User: My target is a BrnT family toxin, with this sequence: MRVEGFLWDDDNVEHIARHDVYPFEVEEVFEARNYTYRVKGKRGDERFVTLGQTLDSRYLTVVWALREKLVYVITARDSTQSERRLLQKRGKGRR

The starting design is an 87-residue minibinder: DEEEIEKIFKKAEEVFKELIEKYEKVVRKKLGEGIKVLKAFKVKPKVGIAHVFFLVGGKLFMKRFTDISSPESIEKQFKELIKEILQ

Modelled complex:
């Protein structure tokens, strides 16, 4: 899947800050080796989970939706041990 | 050595704390005192960089700072970010 950038607003920036996650850290995850898969949201809407690492090796789990070819981040947090292992098994480099 | 490197990053933290407040005031003075501004910075010692963002009137402006060894370099990079916000 190809996206054209990120849609950042007050709500999602403030939400991820609660987990000590900044927008650049999310963007670092997408620019490096990552693993992305589809899930359904609470109302059945299509969502995606992206697993990856920041430049300083922090493992993040990013839940997002597609908005007009842009990534709209719903939440981002430190990955669980299981999510880190999944990234290591399935992760793909970016080109 | 390791102790000297720690002092450099601790000093950088102090400079970022001072400058982010200074430049929020500049942004508000230029764009309106009532404009919503969120700001934050994070220094990443392991990779020798820092990130700064300003969320101004619902629009995100952010910059990666790659030379944080001196207050002068930090402020120069801050001014570049502020120029983007104010243009």

What is the site like?

Reply: The target presents a hydrophobic patch of Trp8, Val13, Tyr22, Pro23 and Phe24 among many acids, including Asp10, Glu14, Asp20, Glu25, Glu27, Glu28 and Asp56. The binder lays three strands across it. All structures and outcomes here are computed, not measured.

User: What does M62F with K63M do?

Reply: On the binder's third strand, Met62 rests against target Pro23, Phe24 and Glu27, while Lys63 grazes target Phe24. The pair brings a large predicted loss. No reliable bound arrangement emerges, so contacts cannot explain it.

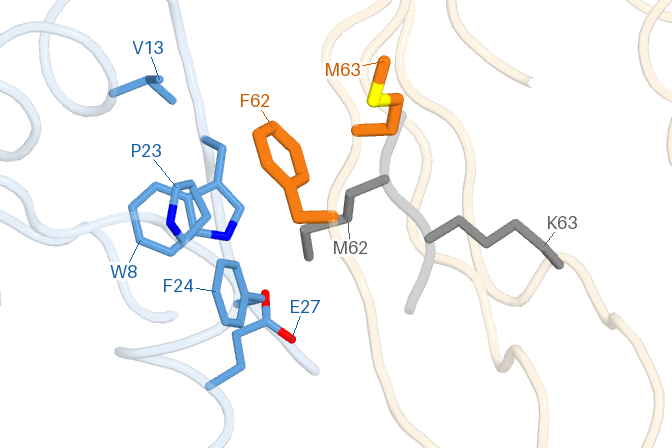
M62F and K63M near target Pro23, Phe24 and Glu27, with old side chains gray, new ones orange and target residues blue. Each close-up shows one of several predicted models, with close polar atoms joined by dashes; the text counts only contacts that most of the models share.

User: And F41L with K63H?

Reply: Binder Phe41, on the first strand, makes a backbone hydrogen bond to target Tyr22, and binder Lys63 only brushes the target. Predicted binding is far weaker than for the start. The complex is too uncertain to show whether that bond survives.

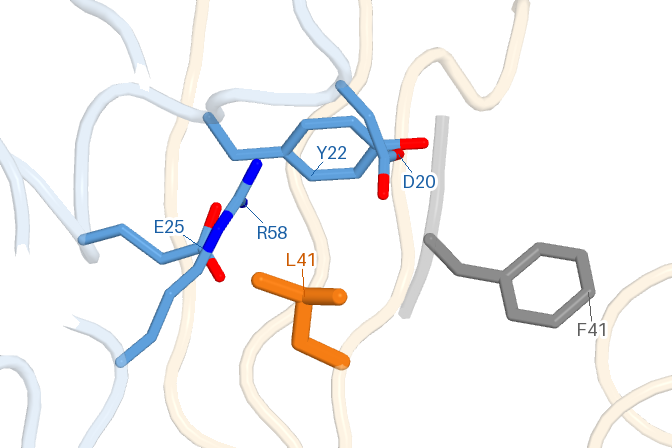
F41L, overlaid on the earlier design's pose, near target Asp20, Tyr22 and Glu25.

User: What about L38V and I49A?

Reply: Binder Leu38, on the first strand, lies against target Glu14, and Ile49, on the second, just reaches target Leu55. This variant is predicted to bind much worse. Val38 keeps its contact, Ala49 has no lasting one, and binder His51 loses a hydrogen bond to target Glu28. The smaller side chains may support the sheet less well.

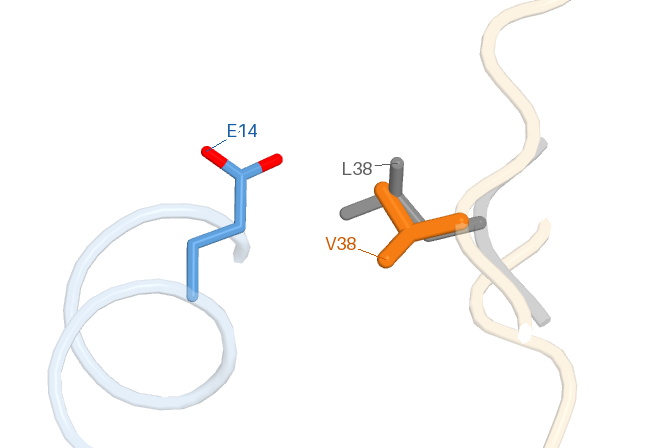
L38V beside target Glu14.

User: How do L55V, M62Q and R64E fare together?

Reply: Binder Leu55, on the second strand, touches target Asp10 and Val13. On the third, Met62 covers target Pro23, Phe24 and Glu27, and Arg64 meets target Phe24 and salt-bridges Glu28. Predicted binding is about unchanged, so the start remains the best design so far.

Val55 keeps both contacts, and Gln62 hydrogen-bonds to target Glu27 and the Phe24 backbone. However, Glu64 sits near target Glu28, and binder Lys36 loses its bridge to target Glu14. New bonds and poorer charge pairing may cancel.

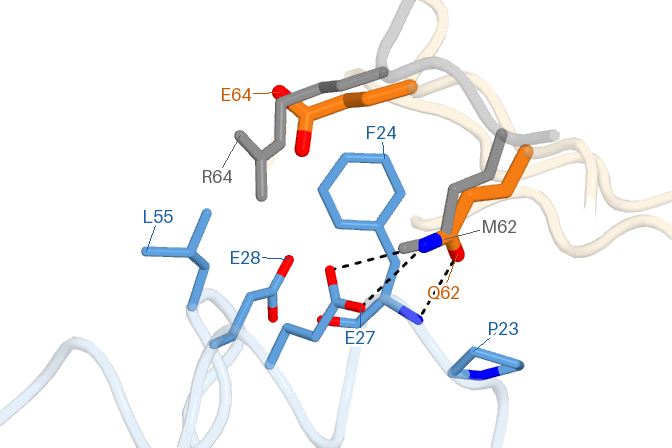
M62Q and R64E with target Phe24, Glu27 and Glu28.

User: What happens with K42R and V52A?

Reply: Binder Lys42, on the first strand, salt-bridges target Asp20 and Glu25, bonds to the Asp20 backbone and leans on Tyr22. Binder Val52 has no stable target contact. The result is a predicted gain, making this the best design so far.

Arg42 keeps those interactions and also reaches target Phe24, although binder Val47 and Arg64 lose contacts. Arginine's broad charged group may suit this mix of acids and rings, but an indirect effect of Ala52 is possible.

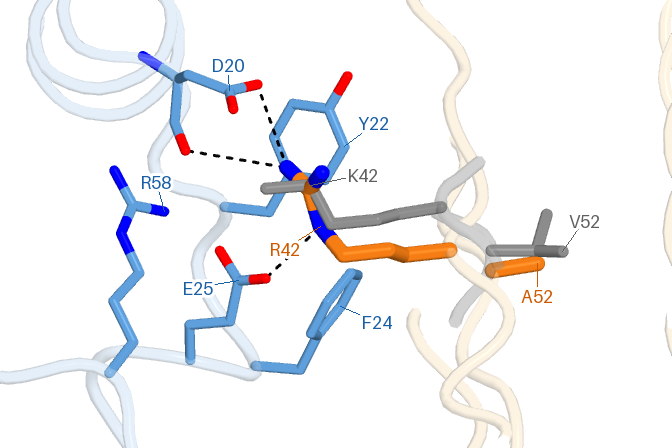
K42R and V52A with target Asp20, Tyr22, Phe24 and Glu25.

User: From there, what about L38D and F53L?

Reply: Binder Leu38 touches target Glu14, while Phe53, on the second strand, spans target Val13, Tyr22, Pro23 and Phe24. The predicted loss is large. Asp38 puts a negative charge beside that glutamate, and Leu53 only skims the proline. Repulsion and lost hydrophobic cover probably both contribute.

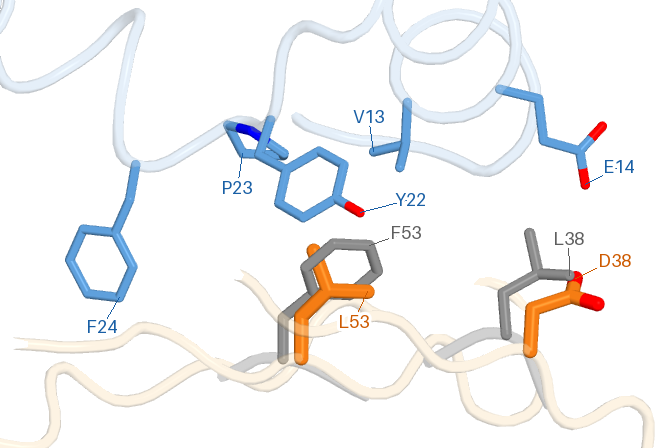
L38D and F53L with target Val13, Glu14, Tyr22 and Pro23.

User: And L38F with V47D?

Reply: Binder Leu38 again sits on target Glu14, and the binder's loop residue Val47 meets target Leu55. Predicted binding is much weaker. The binder cannot be placed reliably, leaving the cause open.

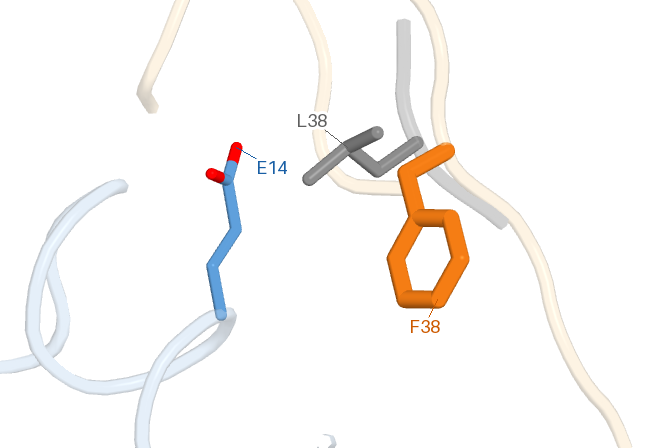
L38F next to target Glu14.

User: What do L55Y and M62F do?

Reply: Binder Leu55 contacts target Asp10 and Val13, and binder Met62 contacts target Pro23, Phe24 and Glu27. The variant is predicted to bind worse. Tyr55 adds hydrogen bonds to target Asp10, but Phe62 retains only target Phe24, and binder Phe53 leaves target Val13. The added rings may disturb the surrounding fit.

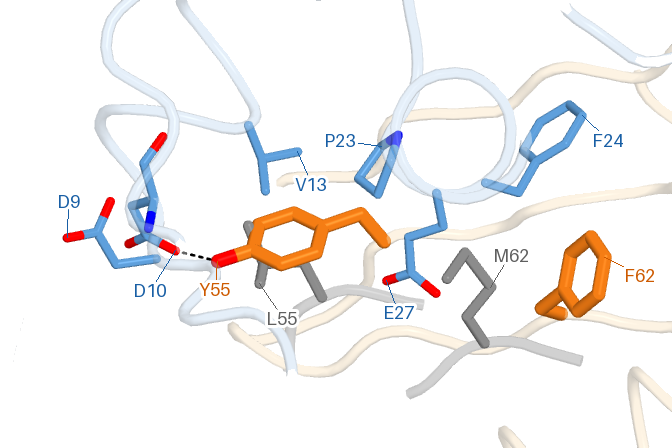
L55Y and M62F with target Asp10, Val13, Phe24 and Glu27.

User: How about R42W and M62Y?

Reply: Binder Arg42 pairs with target Asp20 and Glu25, and binder Met62 lies over target Pro23, Phe24 and Glu27. This step gives a large predicted loss. There is no dependable complex to inspect, though giving up two salt bridges is a plausible cost.

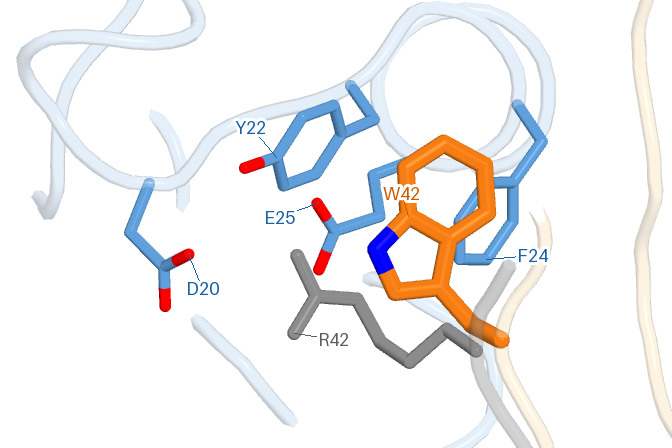
R42W among target Asp20, Tyr22, Phe24 and Glu25.

User: And L55M with M62Q?

Reply: Binder Leu55 rests on target Asp10 and Val13, and binder Met62 on target Pro23, Phe24 and Glu27. Predicted binding is stronger, and both mutations join the best design so far.

Met55 touches target Asp9 and Val13, while Gln62 again hydrogen-bonds to target Glu27 and the Phe24 backbone. An amide can satisfy polar groups that methionine merely covers, which may help, though neither mutation is tested alone.

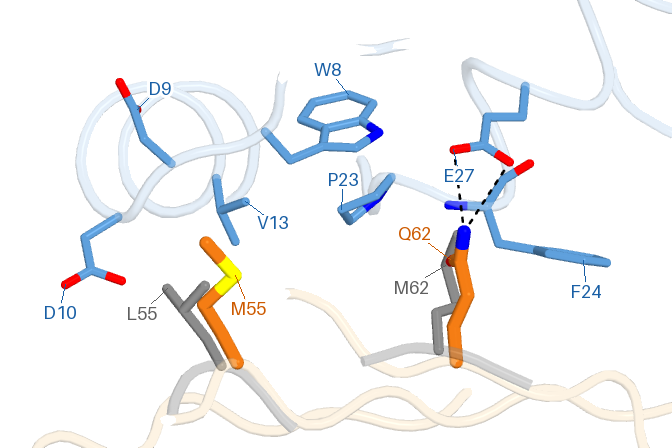
L55M and M62Q with target Asp9, Val13, Phe24 and Glu27.

User: What comes of R42K, H51Y and Q62H?

Reply: Binder Arg42 bridges target Asp20 and Glu25, His51 on the second strand touches target Phe24, and binder Gln62 makes the bonds just described. Together the mutations give much weaker predicted binding. Lys42 keeps the bridges and Tyr51 bonds to target Glu28, but His62 loses both hydrogen bonds. That loss may matter, though the three effects cannot be separated.

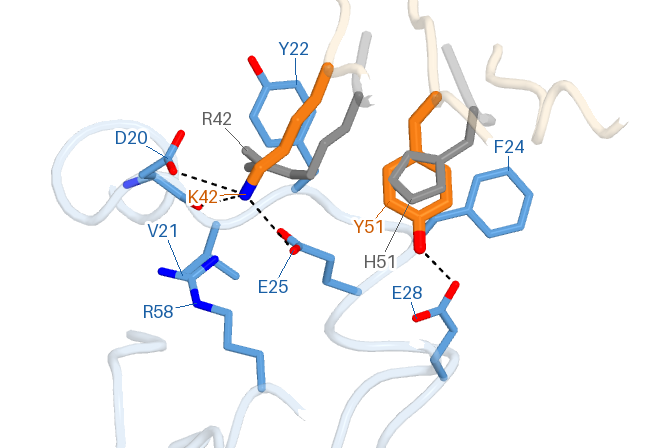
R42K and H51Y with target Asp20, Phe24, Glu25 and Glu28.

User: What about A40L and M55I?

Reply: Binder Ala40, on the first strand, sits against target Tyr22, and binder Met55 against target Asp9 and Val13. A large predicted loss follows, with no trustworthy placement. Leucine might crowd the tyrosine, but that is conjecture.

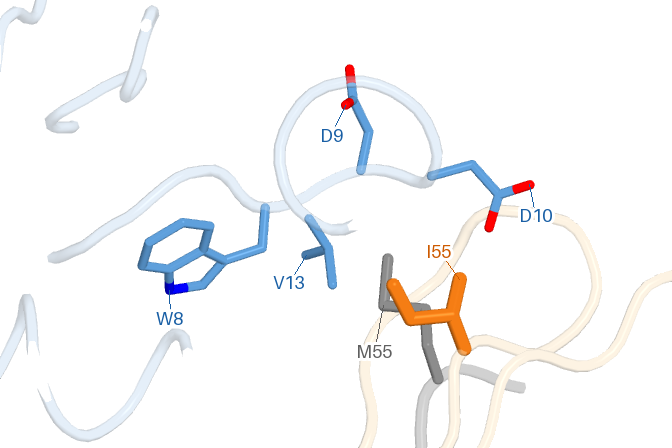
M55I near target Trp8, Asp9, Asp10 and Val13.

User: And R42E with I49M?

Reply: Binder Arg42 holds target Asp20 and Glu25, whereas binder Ile49 grazes target Leu55. This design is predicted to bind far worse. Met49 remains marginal, while Glu42 loses both bridges and lies near target Glu25 and Asp56. Charge reversal is the likelier cause.

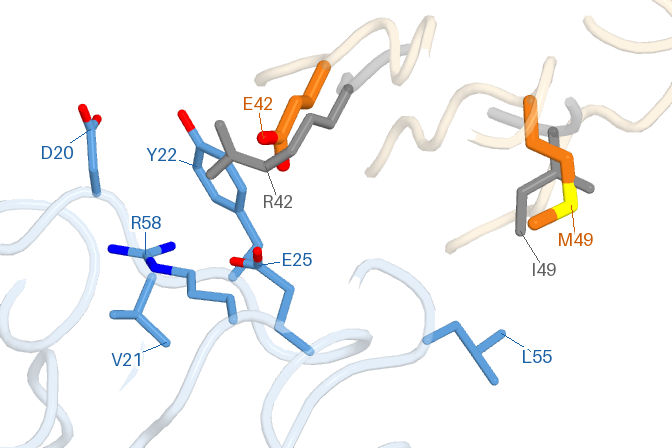
R42E and I49M with target Asp20, Glu25 and Leu55.

User: How do K46N and R64D fare?

Reply: The binder's loop residue Lys46 brushes target Asp56, and its Arg64 lies against target Phe24. Predicted binding is weaker. Asn46 makes fuller contact with that aspartate, but Asp64 has no lasting partner, and binder Gln62 stops packing against target Phe24. Thinner cover of that ring and less positive charge may both hurt.

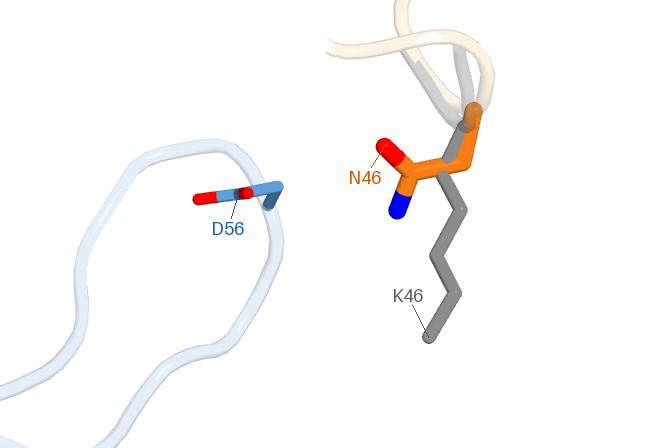
K46N beside target Asp56.

User: What about K36F and F53Y?

Reply: Binder Lys36, in a loop, salt-bridges target Asp10 and Glu14, and binder Phe53 covers target Val13, Tyr22 and Pro23. The outcome is a large predicted loss. Phe36 finds no steady partner, Tyr53 trades target Val13 for Phe24, and binder Leu38 leaves target Glu14. The hold on this target helix seems to loosen.

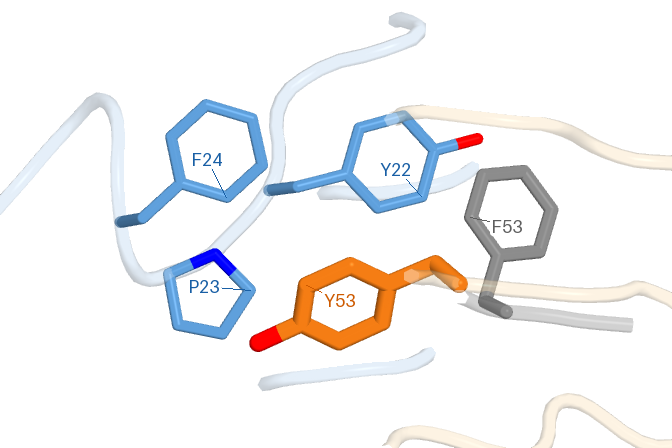
F53Y, with the old binder overlaid on the new pose, near target Tyr22, Pro23 and Phe24.

User: And R42Q with M55L?

Reply: Binder Arg42 pairs with target Asp20 and Glu25, and binder Met55 touches target Asp9 and Val13. Predicted binding is far weaker. Leu55 resumes its original contacts, while Gln42 touches target Phe24 and hydrogen-bonds to Glu25 but loses Asp20. A neutral amide probably cannot replace the salt bridges.

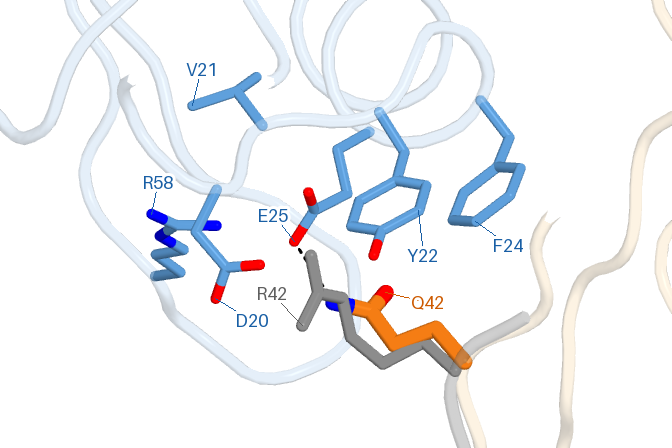
R42Q among target Asp20, Tyr22, Phe24 and Glu25.

User: What do K44I, P45K and H51K do?

Reply: Binder Lys44, on the first strand, touches target Glu25 and bridges Glu28 and Asp56. The binder's loop residue Pro45 has no stable contact, and its His51 meets target Phe24. This variant is predicted to bind better and becomes the best design so far.

Ile44 nestles against target Leu55 and Asp56, and Lys45 grazes that aspartate. Lys51 keeps target Phe24 and takes over the Glu28 bridge. Binder Lys46 gains hydrogen bonds to target Asp56 and Ser57, although binder Lys36 loses its bridge to target Asp10. Together the mutations may seat the loop more closely while keeping target Glu28 paired.

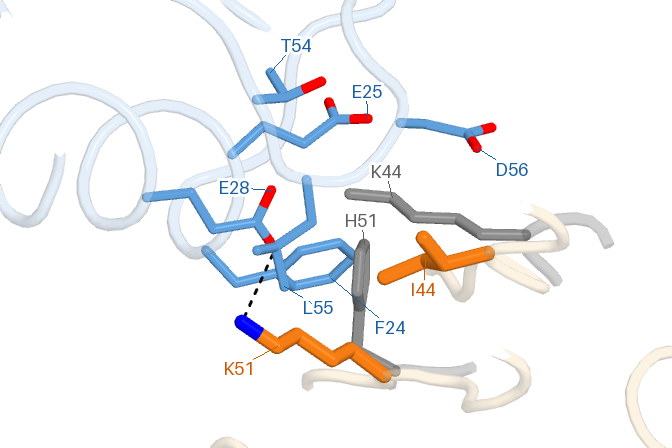
K44I and H51K with target Phe24, Glu28, Leu55 and Asp56.

User: Which design is best overall?

Reply: That one, carrying K42R, K44I, P45K, H51K, V52A, L55M and M62Q. It is predicted to bind far better than the start, with a confidently modelled interface.

Its sequence is: DEEEIEKIFKKAEEVFKELIEKYEKVVRKKLGEGIKVLKAFRVIKKVGIAKAFFMVGGKLFQKRFTDISSPESIEKQFKELIKEILQ

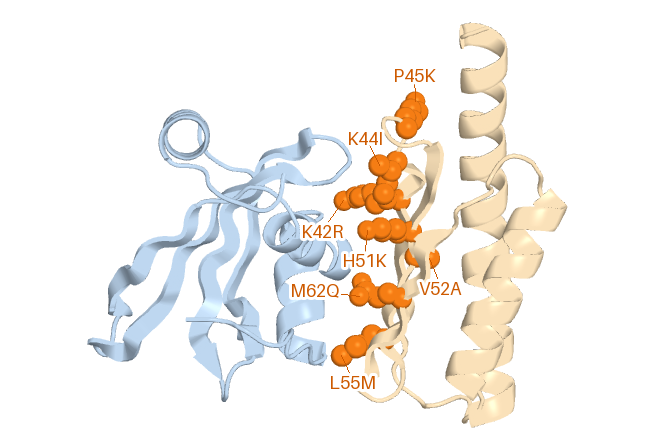
The whole final complex, with the target pale blue, the binder pale orange and side chains that differ from the start as orange spheres.

User: So what does this target want from a binder?

Reply: The predictions favor a hydrophobic center bordered by positive and hydrogen-bonding side chains, though mutations come in groups, so individual roles are inferred. In the center, binder Phe53 covers target Val13, Tyr22, Pro23 and Phe24, supported by the binder's Leu38, small Ala40, flexible Met55 and Leu60.

Around it, they favor binder Arg42 for target Asp20 and Glu25, Lys36 for target Glu14, and Lys51 for target Glu28. Binder Gln62 offers an amide to target Glu27 and the Phe24 backbone, while binder Ile44 and Lys46 engage the target's stretch from Leu55 to Ser57.

On the binder, the predictions disfavor removing the positive charge at 36 or 42, replacing Leu38 or Phe53, putting rings at 62, and adding acids that face this already acidic surface.